# Mutating a minibinder against a VOC family protein

A methionine in a surface loop offers its long, flexible, greasy side chain at the site studied here. It belongs to the target, a VOC family protein from Bacillota, of which the sequence below may be just one domain. The binder was a helical miniprotein of 70 residues.

Target sequence: MNIHHIGYLVKRLEKAAAAFEALGYGREGDVTRDELRGIDILFLEKDGYRIELVSPYRPDSVVSGLLKTHKNAPYHICYGSGDFAADLAALEGGGYLRMGDPQAAPAIGGRRVVFLMHPAMGMIEVLEEKVPEEKGKAV

Starting binder: SKEKEKEKLLDLVDLMEQAIKYNPDKLGKDPKFRELYKKLKEIAKKGFPNDKEIKELYKELKEKLKKILS

In silico complex, binder last:
Amino acid sequence: MNIHHIGYLVKRLEKAAAAFEALGYGREGDVTRDELRGIDILFLEKDGYRIELVSPYRPDSVVSGLLKTHKNAPYHICYGSGDFAADLAALEGGGYLRMGDPQAAPAIGGRRVVFLMHPAMGMIEVLEEKVPEEKGKAV
Amino acid sequence: SKEKEKEKLLDLVDLMEQAIKYNPDKLGKDPKFRELYKKLKEIAKKGFPNDKEIKELYKELKEKLKKILS
């Protein structure tokens, strides 16, 4: 699996984006609203390093509880998978726990993602980079 | 060894605590998830688990996560 991005949880998306831009990060696309998860997402890039800025826009978002005790900070690394089922099975065999079912993510073209928890490393995300041929044609 | 079993048990405690931190509304408020967390902490306090018991607790944790977060 290849590194796709670092997820960075922030309270104020626009102010955080400006702070990253002052360090020389550039925007990679526009702000995406993920209504399933209740979050706004902006990708930033510098020197081949990708940051996914994440901020809740509603109080019942998937990160609103975490934000109370964990903010403005990185909170996961996302890995791109070429064989989603095999990579998830290998991670679970290595002591990771799957944090729900894989779900489509609009910020990355509708590709599926899932979080996994490791007792010593914390949260990772796995991104399905390869989709069934029919599904890939529907975009 | 006893140190390895202790580490595996503490790993389960860490997993449950981290999971609650990340999803307090679904996991932190679920009475069956809290019951498993309490059970796991009681076993850690007593220091009795063997490798088979740890694997069974791991399986129980995986099943509850799947049900609650599905």
């Amino acid at each position: 699996m290849n590194i796709h991005h670092i997820g960075y949880l922030v309270k104020r998306l626009e102010k955080a984006a400006a702070a990253f831009e002052a360090l020389g990060y550039g925007r990679e696309g526009d702000v995406t609203r993920d209504e399933l998860r209740g979050i706004d997402i902006l990708f930033l890039e510098k020197d081949g390093y990708r940051i996914e800025l994440v901020s809740p826009y509603r109080p019942d978002s998937v990160v609103s509880g975490l934000l109370k005790t964990h903010k403005n900070a990185p909170y996961h690394i996302c890995y791109g998978s070429g064989d989603f089922a095999a990579d998830l099975a290998a991670l679970e065999g290595g002591g990771y726990l799957r944090m729900g079912d894989p779900q489509a993510a609009p910020a990355i073209g509708g590709r599926r993602v899932v979080f996994l928890m490791h007792p010593a490393m914390g949260m990772i995300e796995v991104l399905e980079e390869k989709v069934p041929e029919e599904k890939g044609k529907a975009v | 060894s006893k140190e390895k079993e202790k580490e595996k048990l503490l790993d389960l405690v860490d997993l449950m605590e981290q999971a609650i931190k990340y999803n307090p509304d679904k996991l932190g408020k679920d009475p069956k998830f809290r019951e498993l967390y309490k059970k796991l902490k009681e076993i850690a306090k007593k220091g009795f688990p063997n490798d088979k018991e740890i694997k069974e607790l791991y399986k129980e944790l995986k099943e509850k996560l799947k049900k609650i977060l599905s």

That methionine, M99, shares a stretch of loop with L97, G100 and D101. The site also includes the target's strand residues Y75, F115, M117, H118 and M123, the loop residues V62 and P119, and a helix carrying G65, L66, T69 and H70. At the start, the binder's first helix ran from the target's P119 across M117 to L66, and its fourth helix lay along L97 to G100.

All structures, and all verdicts on whether binding rose, fell or held, came from computation and not from experiment. Each step mutated the best design so far and was compared with it.

## Step 1: D11L/L69K

Introducing D11L/L69K gave a decline in predicted binding. In the first helix, leucine at 11 rested on the target's P119, as the aspartate had. In the fourth helix, L69 had lain against the target's M99 and G100, whereas lysine only grazed L36 and V62. The binder's Q18 and L65 gained hydrogen bonds to the target backbone, while its A19 lost touch with M99.

Giving up nonpolar cover on the methionine may have cost something, but the two mutations arrived together and neither can be blamed alone. The starting design stayed in place.

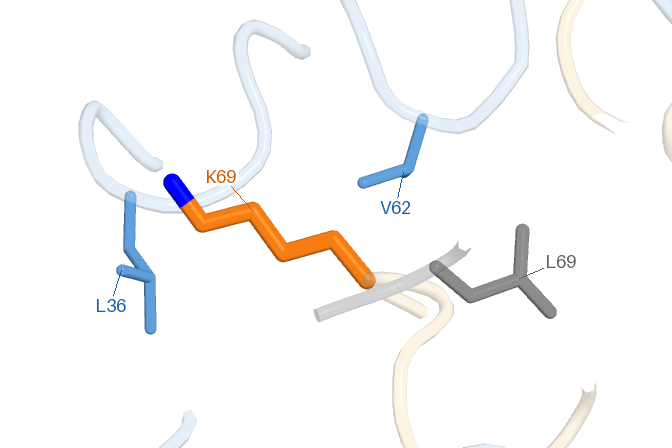
L69K near the target's L36 and V62, with the old binder laid onto the new pose; in the close-ups, the old side chain is gray, the new one orange and target residues blue. Dashes in these pictures mark polar contacts in a single prediction; the text goes by what most predictions agree on, which may be fewer bonds.

## Step 2: L27E

The thing to know about L27E is that it weakened the predicted interaction. L27, in the second helix, had made only a glancing contact with the target's M99. With glutamate there, the binder could not be placed reliably, so there were no new contacts to read. A charge is a poor partner for methionine, and the leucine may also have helped to hold the binder's own helices together. L27 was kept.

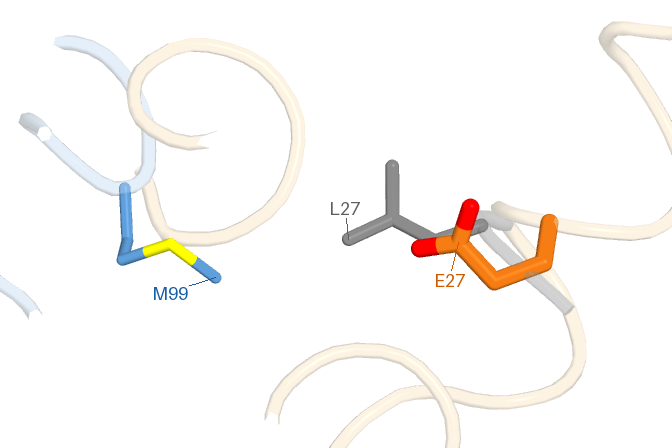
L27E beside the target's M99, with the variant laid onto the earlier design's pose.

## Step 3: S70N

The binder's last residue was changed by S70N, and the predicted outcome was an improvement. Serine had found no lasting partner on the target. Asparagine settled against the target's G100 and D101, hydrogen bonding to both the backbone and the side chain of D101.

An amide reaches farther than a serine hydroxyl and can both donate and accept hydrogen bonds, which probably suited this polar end of the loop. The S70N variant became the best design so far.

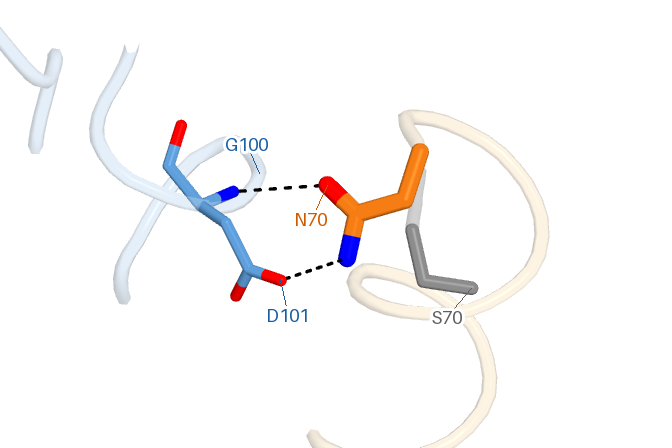
S70N with the target's G100 and D101.

## Step 4: Y22V

With Y22V came a large decline in predicted binding. From the end of the first helix, Y22 had reached the target's L66, Y75, M117 and M123. Valine kept only L66, with which it also formed a backbone hydrogen bond. The binder's K21 gained a backbone hydrogen bond to the target's T69, but A19 left M99, and N70 lost its packing and side-chain hydrogen bond with D101.

Losses as distant as the binder's tail suggest that the whole pose shifted, so the smaller side chain alone may not explain the result. The mutation was dropped.

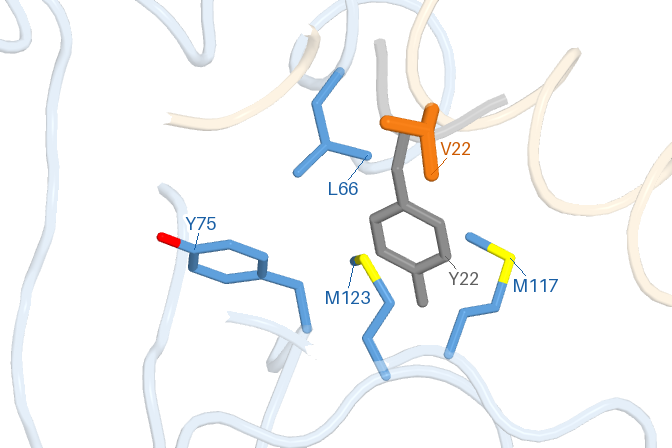
Y22V among the target's L66, Y75, M117 and M123.

## Step 5: D14E

D14E left the modelled interaction about where it was. Aspartate and glutamate each leaned on the target's P119 from the first helix. Proline has no charge for an acid to pair with, so a longer acid presumably had nothing to gain. The design retained D14.

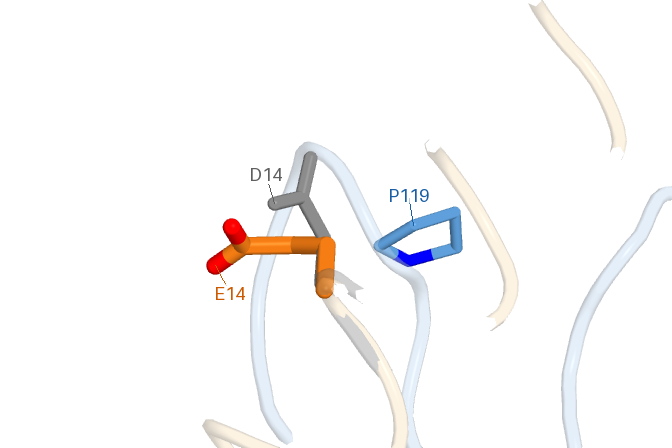
D14E next to the target's P119.

## Step 6: L69W

Tryptophan entered the fourth helix through L69W, and predicted binding fell sharply. It lay on the target's M99, as leucine had, and the only contact lost was between the binder's A19 and that same methionine.

The contacts do little to explain so large a drop. Aromatic rings often pair well with methionine, but this rigid double ring may have been too bulky for the space. Leucine stayed.

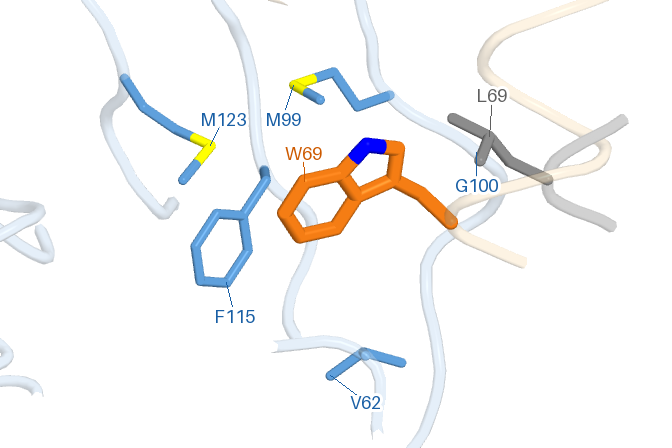
L69W with the target's V62, M99, G100, F115 and M123.

## Step 7: L61V

Introducing L61V produced no real shift in predicted binding. L61, in the fourth helix, had sat against the target's L97, and the shorter valine only just reached it. The binder's L15, Y58, K62 and L65 also bordered L97, which may be why a looser fit here was tolerated. With nothing gained, the mutation was not carried forward.

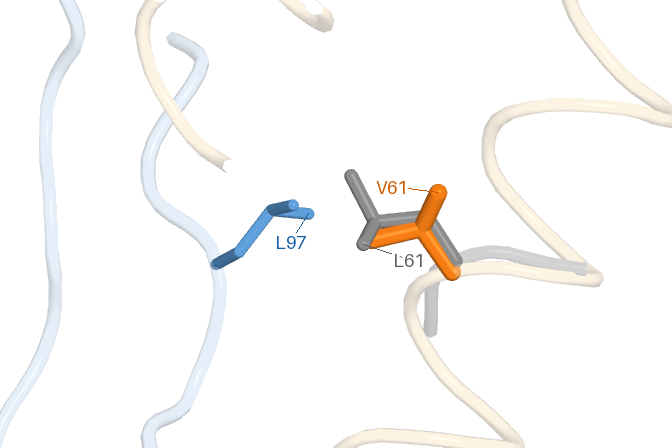
L61V facing the target's L97.

## Step 8: L27M

L27M weakened the computed interaction. Leucine's light touch on the target's M99 disappeared, and methionine found no stable partner. The binder's Q18, K21 and Y22 picked up hydrogen bonds to G122, T69 and V62, respectively. However, its A19 and L65 came off M99, and Y58 came off L97.

Both a charged and a nonpolar replacement had now fared worse at 27. That suggests leucine's particular shape mattered, perhaps by bracing the helices that face the target. L27 was again retained.

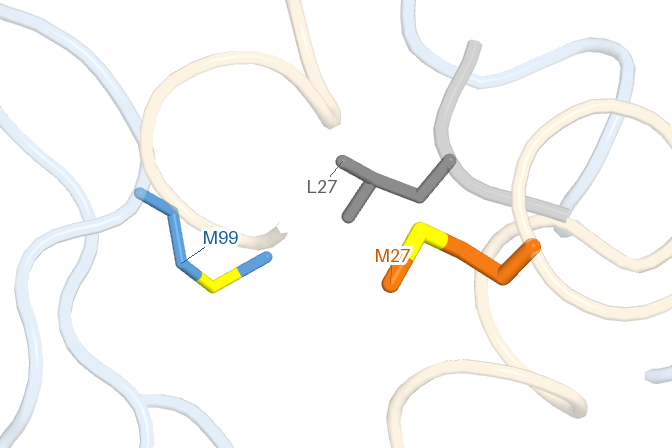
L27M near the target's M99.

## Step 9: L15G/Q18D

Two changes were made to the first helix, L15G/Q18D, and the predicted outcome was a steep decline. L15 had nestled among the target's L97, M117, H118 and P119. Q18 had lain on M117 and hydrogen bonded to the backbone of P119. The variant yielded no trustworthy binding pose.

Glycine removes the nonpolar side chain and tends to destabilize a helix. Aspartate is shorter than glutamine, carries a charge and lacks the amide's hydrogen bond donor. Either could have done the damage, and both were discarded.

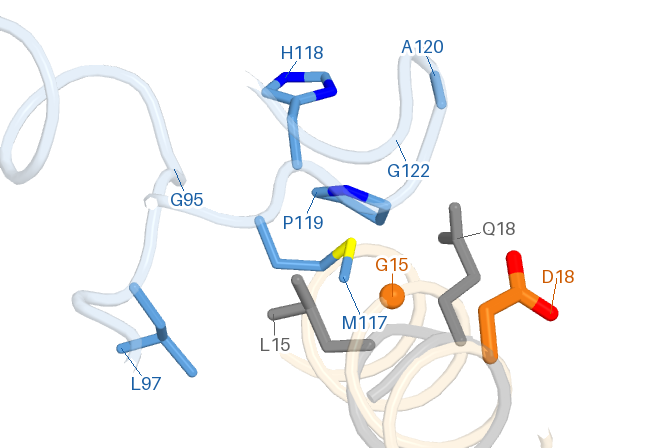
L15G/Q18D with the target's G95, L97, M117, H118, P119, A120 and G122, the variant laid onto the earlier design's pose.

## Step 10: L61F

What L61F brought was a decline in modelled binding. Phenylalanine still met the target's L97, but the binder's Y58 lost its own contact with L97, and A19 lost M99. Since the smaller valine had been tolerated, a reasonable reading is that the ring crowded its neighbours. The best design so far kept L61.

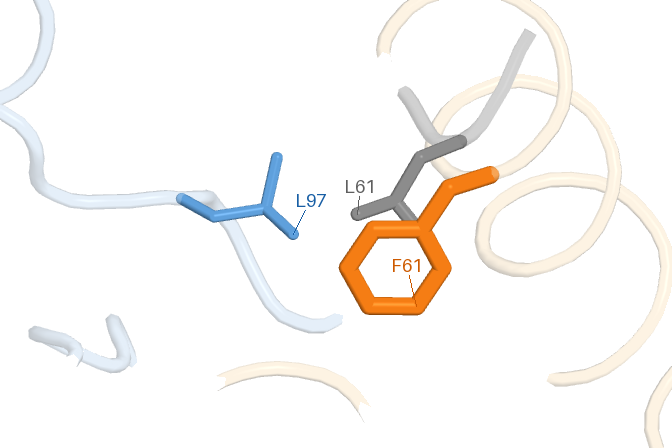
L61F against the target's L97.

## Step 11: L69E

The thing to know about L69E is that it left the predicted interaction essentially unchanged. Glutamate gave up leucine's place on the target's M99 and merely brushed V62. The binder's A19 also left M99, and N70 lost its hydrogen bonds to D101. In exchange, the backbones of L65 and I68 hydrogen bonded to the target's G100, and Q18 to the backbone of G122.

These gains may have offset the losses. Nonpolar contact from position 69 thus seemed dispensable, which also cautions against blaming step 1 on its loss. The mutation was not adopted.

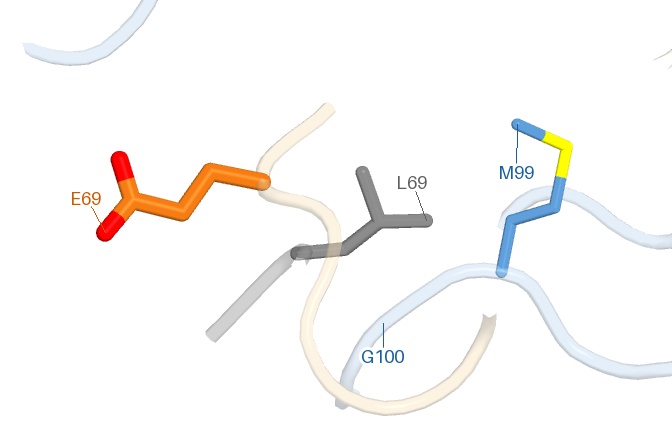
L69E with the target's M99 and G100.

## Step 12: A19K

A19K was tried in the first helix, and predicted binding dropped heavily. Alanine's methyl group had rested on the target's M99, and with lysine no dependable pose emerged.

The alanine contact had just vanished in step 11 at no net cost, so its loss is an unlikely explanation. More plausibly, a long, charged side chain could not fit into a tight, nonpolar spot. A19 stayed.

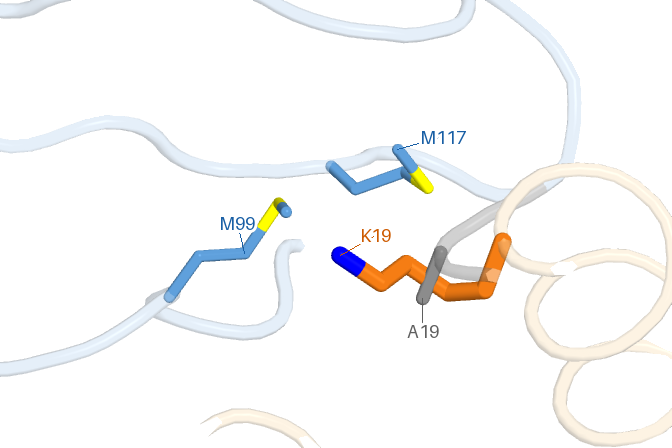
A19K with the target's M99 and M117.

## Step 13: Y22T

Introducing Y22T gave no appreciable shift in computed binding. Tyrosine had pressed on the target's L66, Y75, M117 and M123, while threonine only skimmed V62, L66, M99, M117 and M123.

Threonine is close to valine in size and shape, yet their outcomes differed greatly, and the local contacts do not explain why. One clue is that threonine left the distant N70 contacts intact. The ring was apparently not essential, though the design kept it.

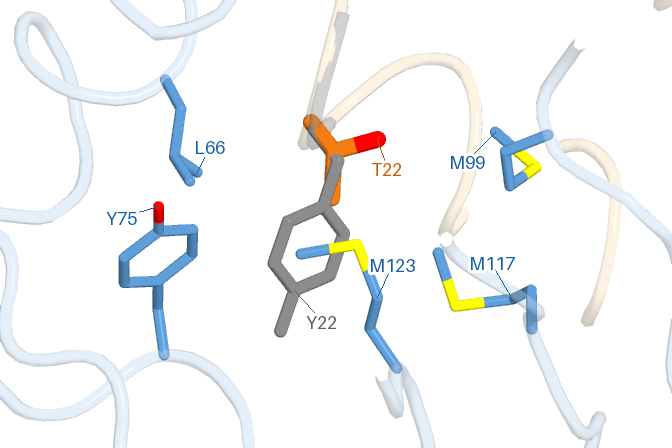
Y22T among the target's L66, Y75, M99, M117 and M123.

## Step 14: Y22F/K66R

The pair Y22F/K66R left predicted binding much as it was. Without the hydroxyl, the ring at 22 kept the target's L66 and M123 but traded Y75 and M117 for M99 and F115. In the fourth helix, arginine preserved the salt bridge that the binder's K66 had made with the target's D101, and also lay against that residue.

Both swaps conserved the basic chemistry, an aromatic ring on a nonpolar patch and a positive charge beside an acid, although opposing effects could have cancelled. Neither was kept.

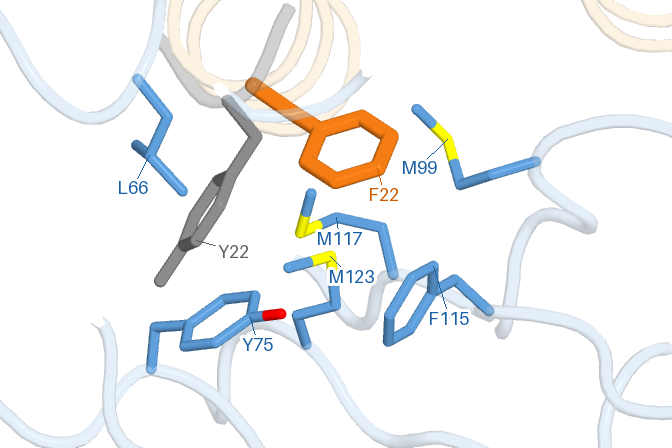
Y22F among the target's L66, Y75, M99, F115, M117 and M123.

## Step 15: K21M

A change was made near the end of the first helix, K21M, and the predicted outcome was little or no change. Lysine had made faint contact with the target's L66 and H70, and methionine made similarly faint contact with L66 and T69. Removing the charge seemed to achieve little while the side chain remained slender and loosely placed. K21 remained for the next step.

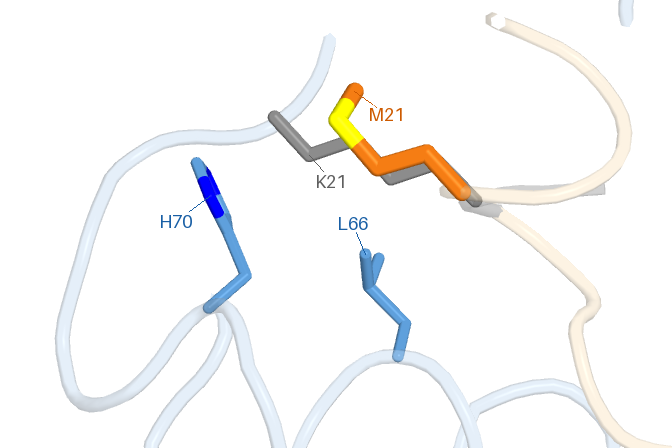
K21M near the target's L66 and H70.

## Step 16: P24L

With P24L, predicted binding declined severely. P24, at the start of the second helix, had sat against the target's G65. The leucine variant could not be docked with any certainty.

Glycine has no side chain, so a compact proline can approach it closely. Proline also restricts the backbone and often suits the beginning of a helix. Leucine may have spoiled the fit, the turn or both, and it was not kept.

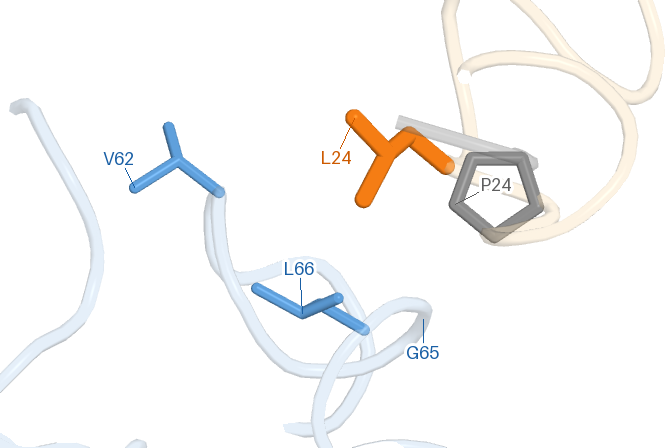
P24L with the target's V62, G65 and L66, the variant laid onto the earlier design's pose.

## Step 17: D14T/L69F

D14T/L69F weakened the modelled interaction. Threonine took over aspartate's contact with the target's P119, and phenylalanine took over leucine's with M99. The binder's K21 gained a backbone hydrogen bond to T69, while A19 lost M99.

The result resembled that of L69W, consistent with rings fitting poorly at 69, but a contribution from D14T cannot be excluded. Both mutations were set aside.

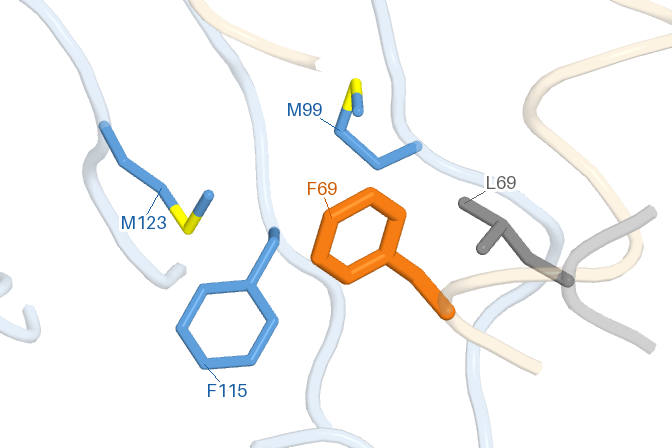
L69F with the target's M99, F115 and M123, the old binder laid onto the new pose.

## Step 18: K21Y

K21Y was introduced, and the predicted outcome was an improvement. Where lysine had hardly reached the target's L66 and H70, tyrosine lay against both and hydrogen bonded to H70. The binder's A19 lost its contact with M99, showing again that this loss need not accompany a decline.

Tyrosine offers a broad face for leucine and a polar tip for histidine, a combination that probably explains why it helped where methionine had not. This variant, which also carried S70N, became the best design so far.

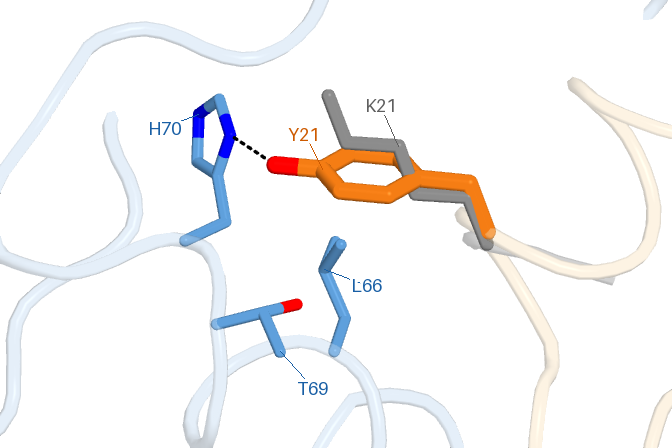
K21Y with the target's L66, T69 and H70.

## Step 19: D14S/N23Y

Introducing D14S/N23Y gave an improvement in predicted binding. Serine at 14 kept the contact with the target's P119 and added a hydrogen bond to its backbone. In the loop after the first helix, N23 had lacked a consistent partner, whereas tyrosine lay on the target's M99. The binder's P24 also gained contact with L66, and N70 with G100.

A hydroxyl can donate to a backbone carbonyl, as a charged aspartate cannot, and an aromatic face suits methionine. Neither mutation was tried alone, so the credit belongs to the pair. Both were carried forward.

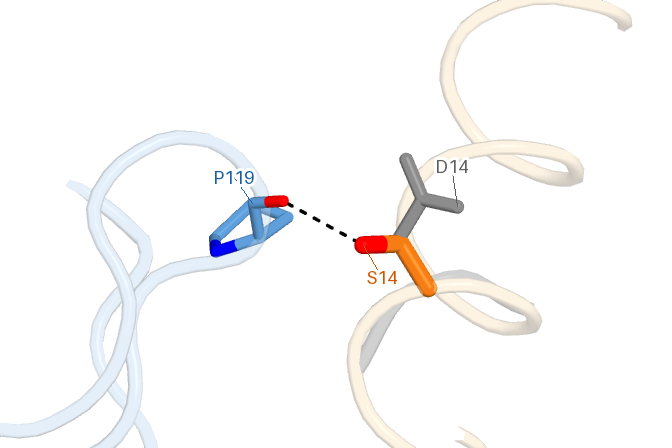
D14S beside the target's P119.

## The resulting design

The best design overall carried D14S/K21Y/N23Y/S70N. It was predicted to bind far better than the starting design, and its interface was modelled with confidence.

Final binder: SKEKEKEKLLDLVSLMEQAIYYYPDKLGKDPKFRELYKKLKEIAKKGFPNDKEIKELYKELKEKLKKILN

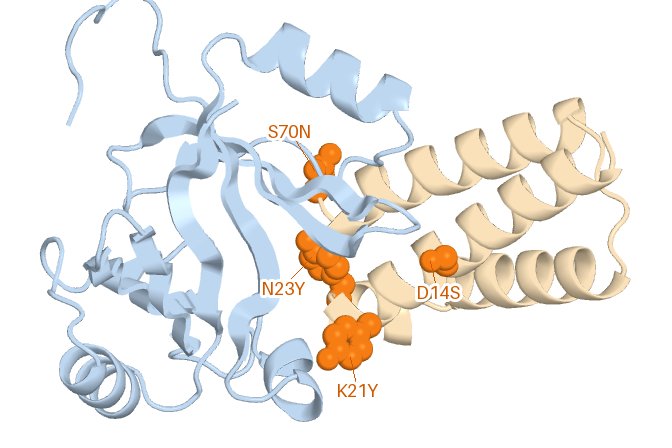
The whole final complex, with the target in pale blue, the binder in pale orange and the side chains that differ from the start as orange spheres.

## What this target wants

The predictions favor nonpolar cover over the target's L97, M99, M117 and M123. The binder supplied this through L15 and Y22 in its first helix and L61, L65 and L69 in its fourth, with Q18 lying on M117 and bonding to the nearby backbone. There was some latitude: valine at 61, glutamate at 69 and threonine at 22 were tolerated, as was phenylalanine at 22 alongside K66R.

Around that core, the predictions favor side chains that both pack and hydrogen bond. Asparagine at 70 suited the target's D101, which also took a salt bridge from a positive residue at 66. Tyrosine at 21 suited the target's L66 and H70. Serine at 14, on P119, and tyrosine at 23, on M99, were favored as a pair.

The predictions also favor keeping the binder's A19, P24 and L27, and they count against the combined L15G/Q18D change, valine at 22, and large rings at 61 and 69. All the gains came from positions that had touched the target lightly or not at all, while added bulk at the snug positions tended to lower predicted binding.